Engineer: The target is an FeS cluster biogenesis domain-containing protein from unclassified Chloroflexota.

Target sequence: MTISIDNKTETLVTITDEALEQLKQILSEEEGTNLALRIFVQGSRAAMTLDDTEREGDVVMDFDGMRVLVDDESAPYLAGAVISYQNTLMERGFVIENANLPQSGGGCCGGSCGCGGH

Starting minibinder: SNYMSRADRLAMMRLQIKLAKAAFGDKEKALMEALVRFIKEAMRRFEEDPDRFERELKARKGNNSLLFRKLYEKAAEEAAQN

Backbone model:
Amino acid sequence: MTISIDNKTETLVTITDEALEQLKQILSEEEGTNLALRIFVQGSRAAMTLDDTEREGDVVMDFDGMRVLVDDESAPYLAGAVISYQNTLMERGFVIENANLPQSGGGCCGGSCGCGGH
Amino acid sequence: SNYMSRADRLAMMRLQIKLAKAAFGDKEKALMEALVRFIKEAMRRFEEDPDRFERELKARKGNNSLLFRKLYEKAAEEAAQN
Repeated sequence: MTISIDNKTETLVTITDEALEQLKQILSEEEGTNLALRIFVQGSRAAMTLDDTEREGDVVMDFDGMRVLVDDESAPYLAGAVISYQNTLMERGFVIENANLPQSGGGCCGGSCGCGGH
Repeated sequence: SNYMSRADRLAMMRLQIKLAKAAFGDKEKALMEALVRFIKEAMRRFEEDPDRFERELKARKGNNSLLFRKLYEKAAEEAAQN
């Protein structure tokens, strides 16, 4: 349970202005929906989806009118995460950066492992 | 217990497709393509029998995020085989 008694600046994640604008643009494409953005961790990845229902234990945030939800299982991995939007010649899309995500990959030991096929 | 109208569920699924394209499209194209295909299949099943779709979702103690996570997991598994 998250309780904010002082100022309301404490959020689990940060969303840059560009990312927030793009998310609101996407959500605005369908009239009359009451949806929140849900961020979760699956395996070693953070991902985003939409949801209409809060679950017990969710961290609930509001970014300029957009609700954002993180389930209690994902929250430790997303603390301090930054959601940004890239619009470069090479790539367009959202980026979720966070040092707390589980490290991905089967480790290579000693450099003699057959890592190329994995 | 909470009701989502048939129109609202389809709108949510269309938005989920748009979000998936914006989030993965250029970076993880195989993942994006598989996920979009699975969401569209869920939309077709919903359109064929909305009441059955909702009953099966409720029976699995599922909610919208659990449905999406299963579709995401399938898509990630398929993409990892490529």

Analyst: All structures and binding changes here are computed predictions, not observations.

Engineer: Is the binder likely to gain or lose affinity with M4→A + L19→V + L31→I?

Analyst: It is predicted to lose a lot. Binder L19 lies against target M48, T49 and L50, and the shorter valine misses T49. Alanine gives up M4's contact with target D52. I31 settles against target R45, apparently too little compensation. The start remains the working design.

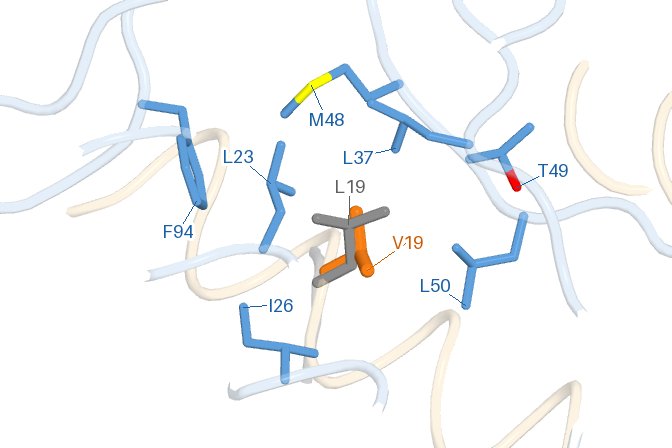
L19→V near target M48, T49 and L50, with the old side chain gray, the new one orange and target residues blue. Throughout, dashed lines are the polar contacts of just the one model drawn; the text counts only contacts that most of the models share.

Engineer: How would L19→V + K27→L + S65→K + R69→E fare against the working design?

Analyst: Far worse, by prediction, with no reliable placement on the target. Binder R69 normally pairs with target D71, which glutamate might repel, and leucine cannot make K27's hydrogen bond to target Q86.

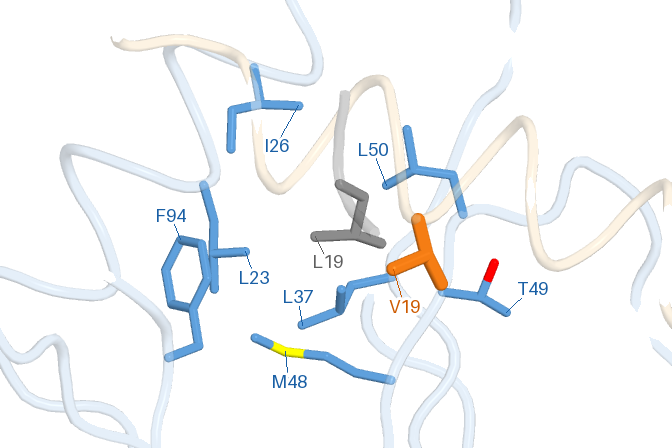
L19→V beside target M48, T49, L50 and F94.

Engineer: Is Q16→I + L31→W + N63→E + N64→H positive, negative or null for affinity?

Analyst: Strongly negative, most likely. The modelled binding arrangement is uncertain, so I can only note what is at risk: hydrogen bonds from binder Q16 to target T49 and from binder N64 to target D52.

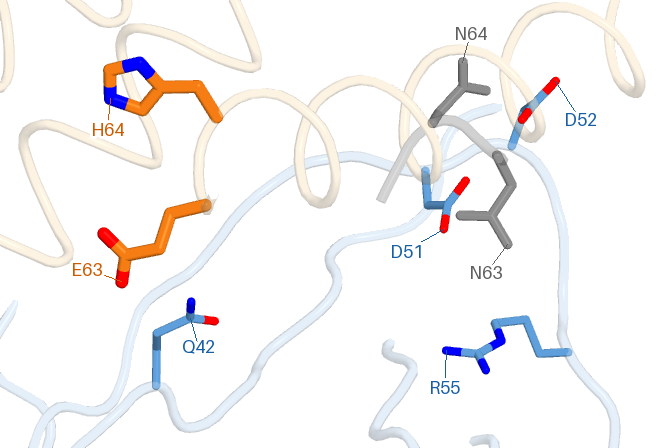
N63→E + N64→H overlaid on the earlier pose, near target D51, D52 and R55.

Engineer: Would binding suffer with L15→Y + L19→P + E73→D?

Analyst: Yes, severely, in the prediction, and no convincing complex emerges. Binder L15 fits among target I26, L27, E30 and L50, where tyrosine may be too bulky. Proline at 19 could also disrupt the binder's first helix.

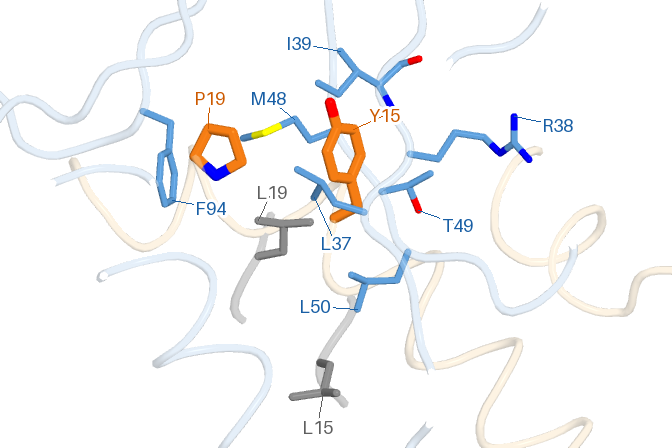
L19→P + L15→Y overlaid on the earlier pose, near target M48, T49, L50 and F94.

Engineer: Does M12→R + Q16→I + N64→R + F68→Q gain or lose affinity?

Analyst: A large loss is expected. Binder R12 forms salt bridges with target E30 and D52, but binder R14 loses its own to E30. Q68 takes over hydrogen bonding to target T49 from position 16, while giving up the ring contact with target F40. R64 loses the bond to target D52. New charge pairs evidently don't guarantee a net gain.

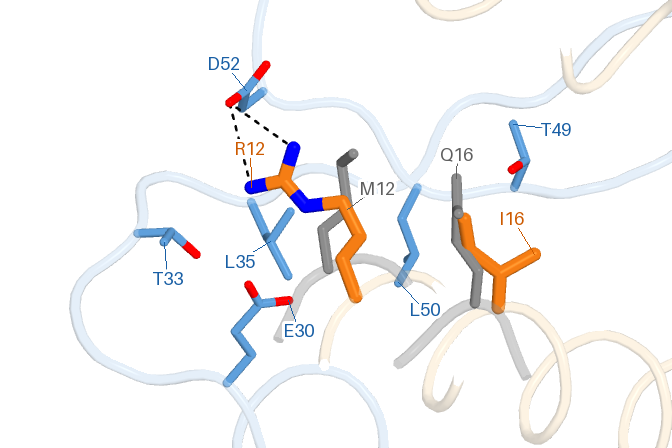
M12→R + Q16→I near target E30, L35, T49, L50 and D52.

Engineer: How does M4→F + D26→A + K27→I compare with the working design?

Analyst: Likely far worse, without a trustworthy pose. The swaps remove the polar groups linking binder D26 to target R92 and binder K27 to target Q86, which may matter in this design.

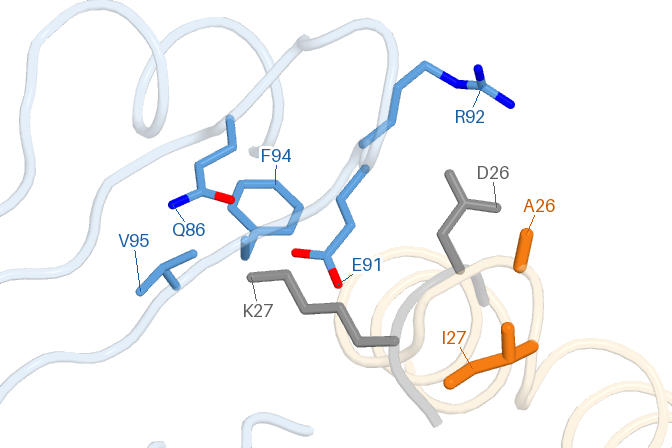
K27→I + D26→A overlaid on the earlier pose, near target Q86, E91 and R92.

Engineer: How do you rate L15→A + A23→L + L31→I + R69→M?

Analyst: Negative, most likely. Binder L23 reaches a hydrophobic patch of target A47, M48, F94 and I96. However, A15 loses target I26, L27 and L50, and M69 cannot pair with target D71. Those losses seem to outweigh the added packing.

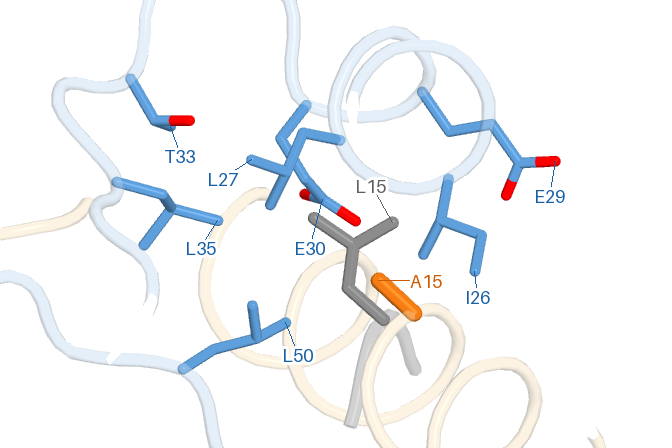
L15→A beside target I26, L27, E30 and L50.

Engineer: Would M4→F + D26→N + L31→A hurt binding?

Analyst: Yes, it is predicted to weaken. Binder N26 hydrogen-bonds to the target backbone at M90 and R92 but, being neutral, drops the R92 salt bridge. F4 keeps contact with target D52, though binder N64 loses its bond there.

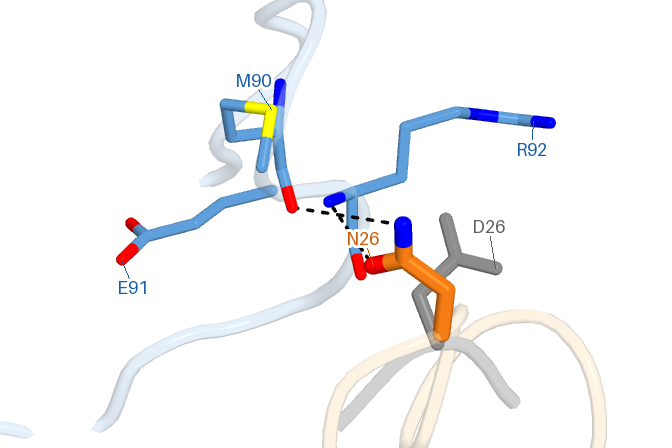
D26→N near target M90, E91 and R92.

Engineer: Should affinity rise or fall with A11→S + E28→A + F68→P?

Analyst: It should fall, by prediction. Binder S11 still touches target E30, but A28 loses the salt bridge to target R45. P68 leaves target F40 and T49 and may distort the binder's fourth helix.

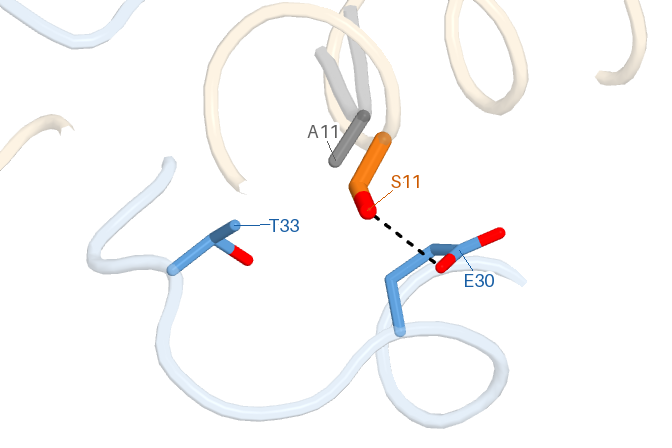
A11→S near target E30 and T33.

Engineer: How would the binder fare with A11→K + A22→R + S65→L?

Analyst: Likely better, so this becomes the working design. Binder K11 extends to target T33 and hydrogen-bonds to the backbone of target E31. R22 lies against target I26 instead of F94. Where serine only grazed the surface, L65 meets target R38, F40, R55 and D71. Longer side chains plausibly fill unused space, though none can be credited alone. The gain comes despite binder K27 letting go of the target.

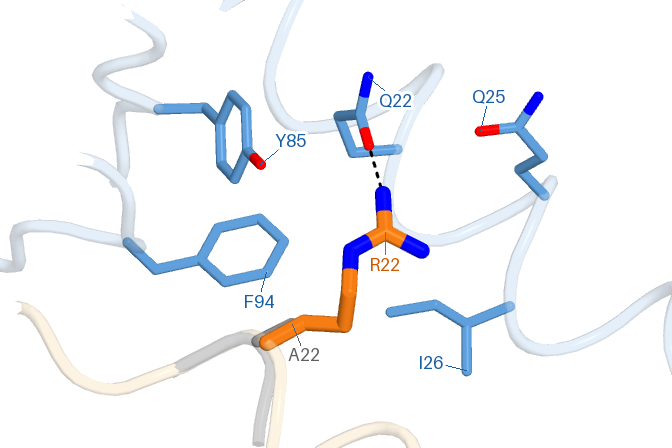
A22→R near target I26, Y85 and F94.

Engineer: Is R22→Y + K58→E + R60→V + L67→V positive, negative or null?

Analyst: Positive, most likely, and all are carried into the working design. Binder Y22 keeps target I26, adds Y85, R92 and F94, and forms a backbone hydrogen bond with F94. A ring should suit that largely hydrophobic, aromatic patch. The other swapped positions have no lasting target contact, so tyrosine is the plausible contributor, although indirect effects remain possible.

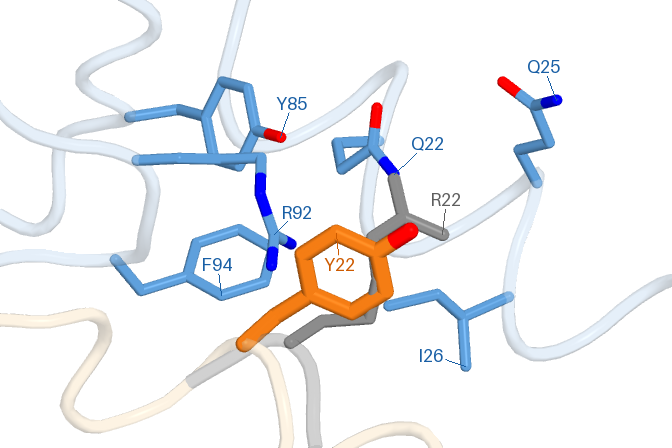
R22→Y among target I26, Y85, R92 and F94.

Engineer: Would binding suffer with Q16→G + K27→E + N64→Q + L65→V?

Analyst: Yes, a steep drop is predicted, with no dependable pose. Glycine removes the side chain linking binder position 16 to target T49 and L50, and tends to destabilize helices. Binder N64's bonds to target D51 and D52 may also depend on its length.

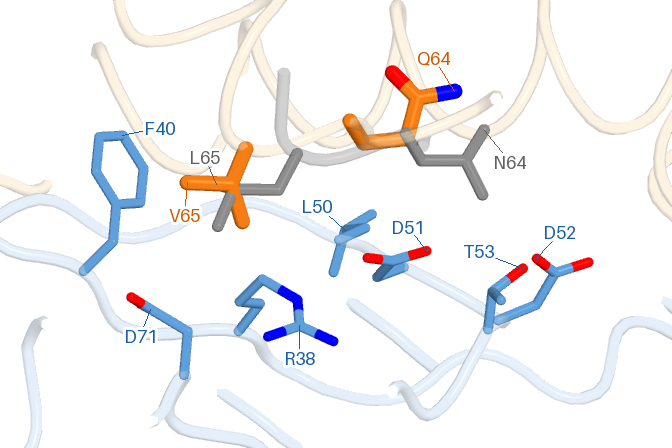
L65→V + N64→Q near target R38, F40, D51, D52 and D71.

Engineer: Is Q16→G + Y22→E + N63→H a likely gain or loss?

Analyst: A heavy predicted loss, and the binder's placement is unclear. Besides losing Q16, it puts a charge where Y22 meets target I26, Y85 and F94, probably a poor match.

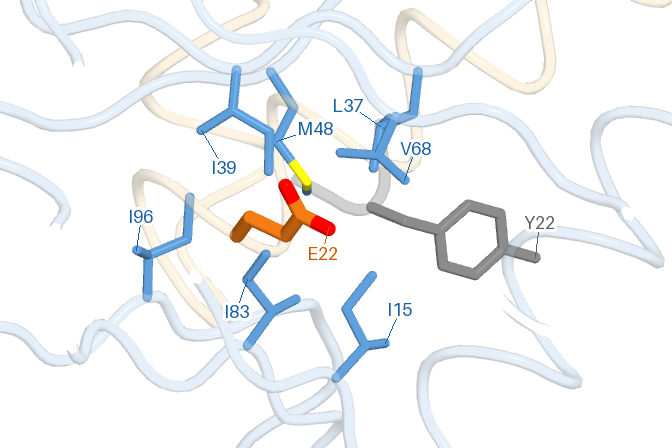
Y22→E overlaid on the earlier pose, with target I15, M48, I83 and I96.

Engineer: How does D8→S + Q16→N + R69→Y + E73→L stand against the working design?

Analyst: Far worse, in the prediction, and the binder shifts. Its N16 keeps glutamine's contacts, but Y69 abandons arginine's polar links to target V41, Q42, D71 and S74, resting on target T49 instead. Binder L73 now meets target F40, Q42 and R45. The rearranged fit appears poorer.

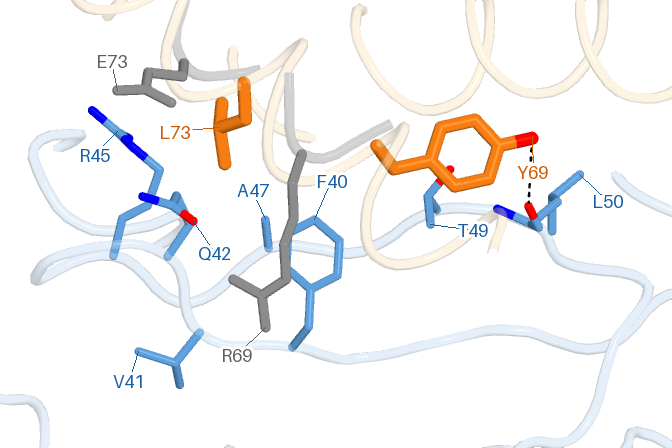
R69→Y + E73→L near target F40, Q42, R45 and T49.

Engineer: What is your rating for Q16→N + K18→R + E73→N?

Analyst: Negative, most likely. Binder N16 preserves the hydrogen bonds, R18 keeps the salt bridge to target E29, and N73 bonds to target Q42. Some packing goes, including position 18 against target I26 and binder Y72 against target F40, but the contacts don't clearly explain the decline.

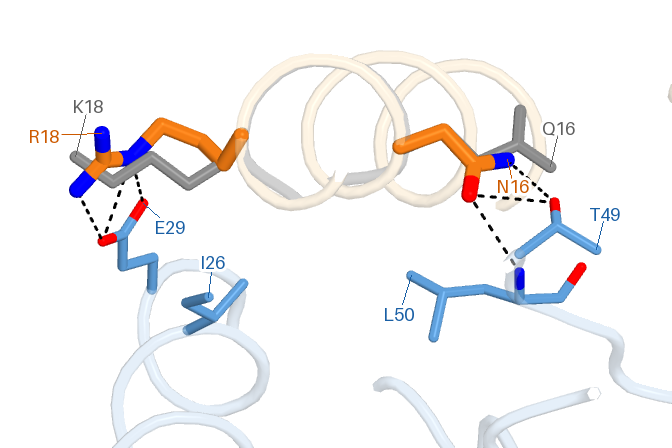
Q16→N + K18→R near target I26, E29, T49 and L50.

Engineer: Would M12→Y + Y22→M + D26→P + R69→S cost any binding?

Analyst: No, it is expected to hold about steady, and the working design stays. Binder M22 retains target I26, Y85 and F94, suggesting a ring isn't essential. Y12 adds a hydrogen bond to the backbone of target L50, and P26 touches target E91. These may offset S69 losing arginine's network, or that network matters less than it appears.

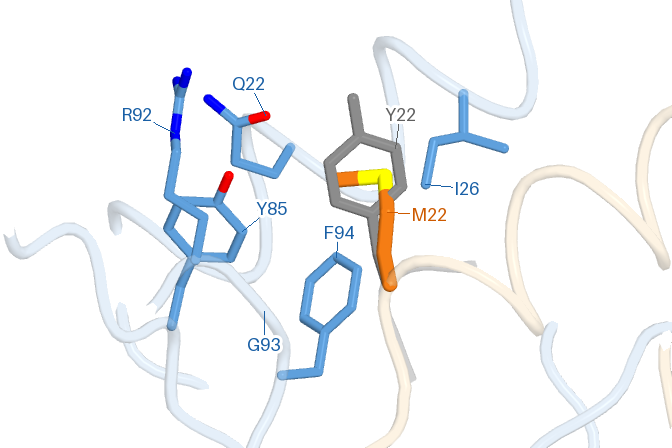
Y22→M beside target I26, Y85, R92 and F94.

Engineer: Does affinity go up or down with D26→W + K27→N + E28→A + N63→W?

Analyst: Sharply down, by prediction. Binder W26 reaches target E91, but A28 forfeits the salt bridge to target R45. W63 leaves target R55, and binder K61 loses its bond there too. The added bulk seems to buy little.

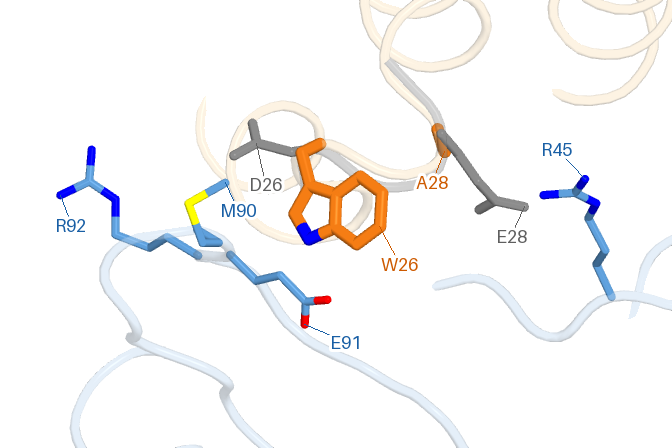
D26→W + E28→A near target R45, E91 and R92.

Engineer: How would L19→Q + E28→R + L31→W + F68→Y fare?

Analyst: Likely far worse, with no credible docking. Binder Q19 brings a polar group toward target M48, L50 and F94, while R28 would face the like charge of target R45. Either could contribute.

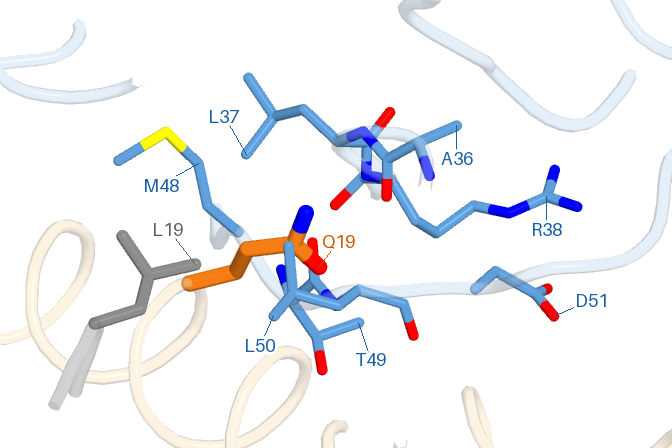
L19→Q overlaid on the earlier pose, near target M48, T49 and L50.

Engineer: Which design is best overall?

Analyst: The one carrying A11→K + A22→Y + K58→E + R60→V + S65→L + L67→V. It is predicted to bind far better than the start, with a confidently modelled interface.

Final sequence: SNYMSRADRLKMMRLQIKLAKYAFGDKEKALMEALVRFIKEAMRRFEEDPDRFERELEAVKGNNLLVFRKLYEKAAEEAAQN

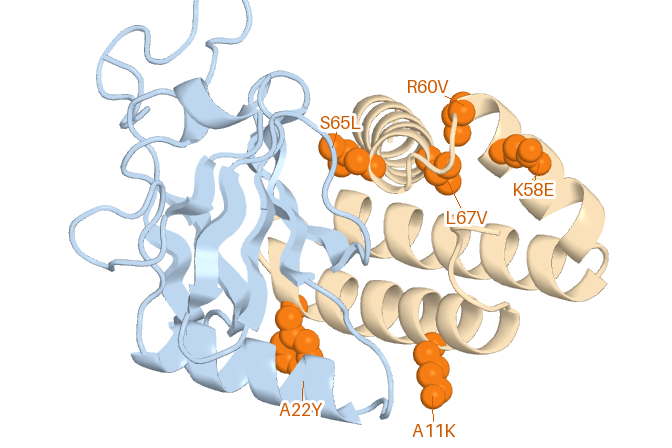
The whole final complex, target pale blue and binder pale orange, with side chains that differ from the start as orange spheres.

Engineer: What does this target want from a binder?

Analyst: The predictions favor hydrophobic coverage bordered by matched polar groups, though grouped swaps make each position's role an inference. On the binder's first helix, they favor L15 and L19 around target L50, Q16 bonding to target T49 and L50, and tyrosine or perhaps methionine at 22 against target I26, Y85 and F94. Binder K11, R14 and K18 suit the acidic edge at target E29 to E31, and binder E28 complements target R45.

On the fourth helix, they favor L65, F68 and Y72 over target F40, with N64 bonding to target D51 and D52. Binder R69 suits target D71 but appears replaceable in some combinations.

The predictions discourage shrinking the binder's central leucines, putting proline or glycine in these helices, removing the negative charge at 28, and placing acid at 22 or 69. Even conservative swaps at 16, 19, 64 and 68 appear only in designs predicted to bind less well.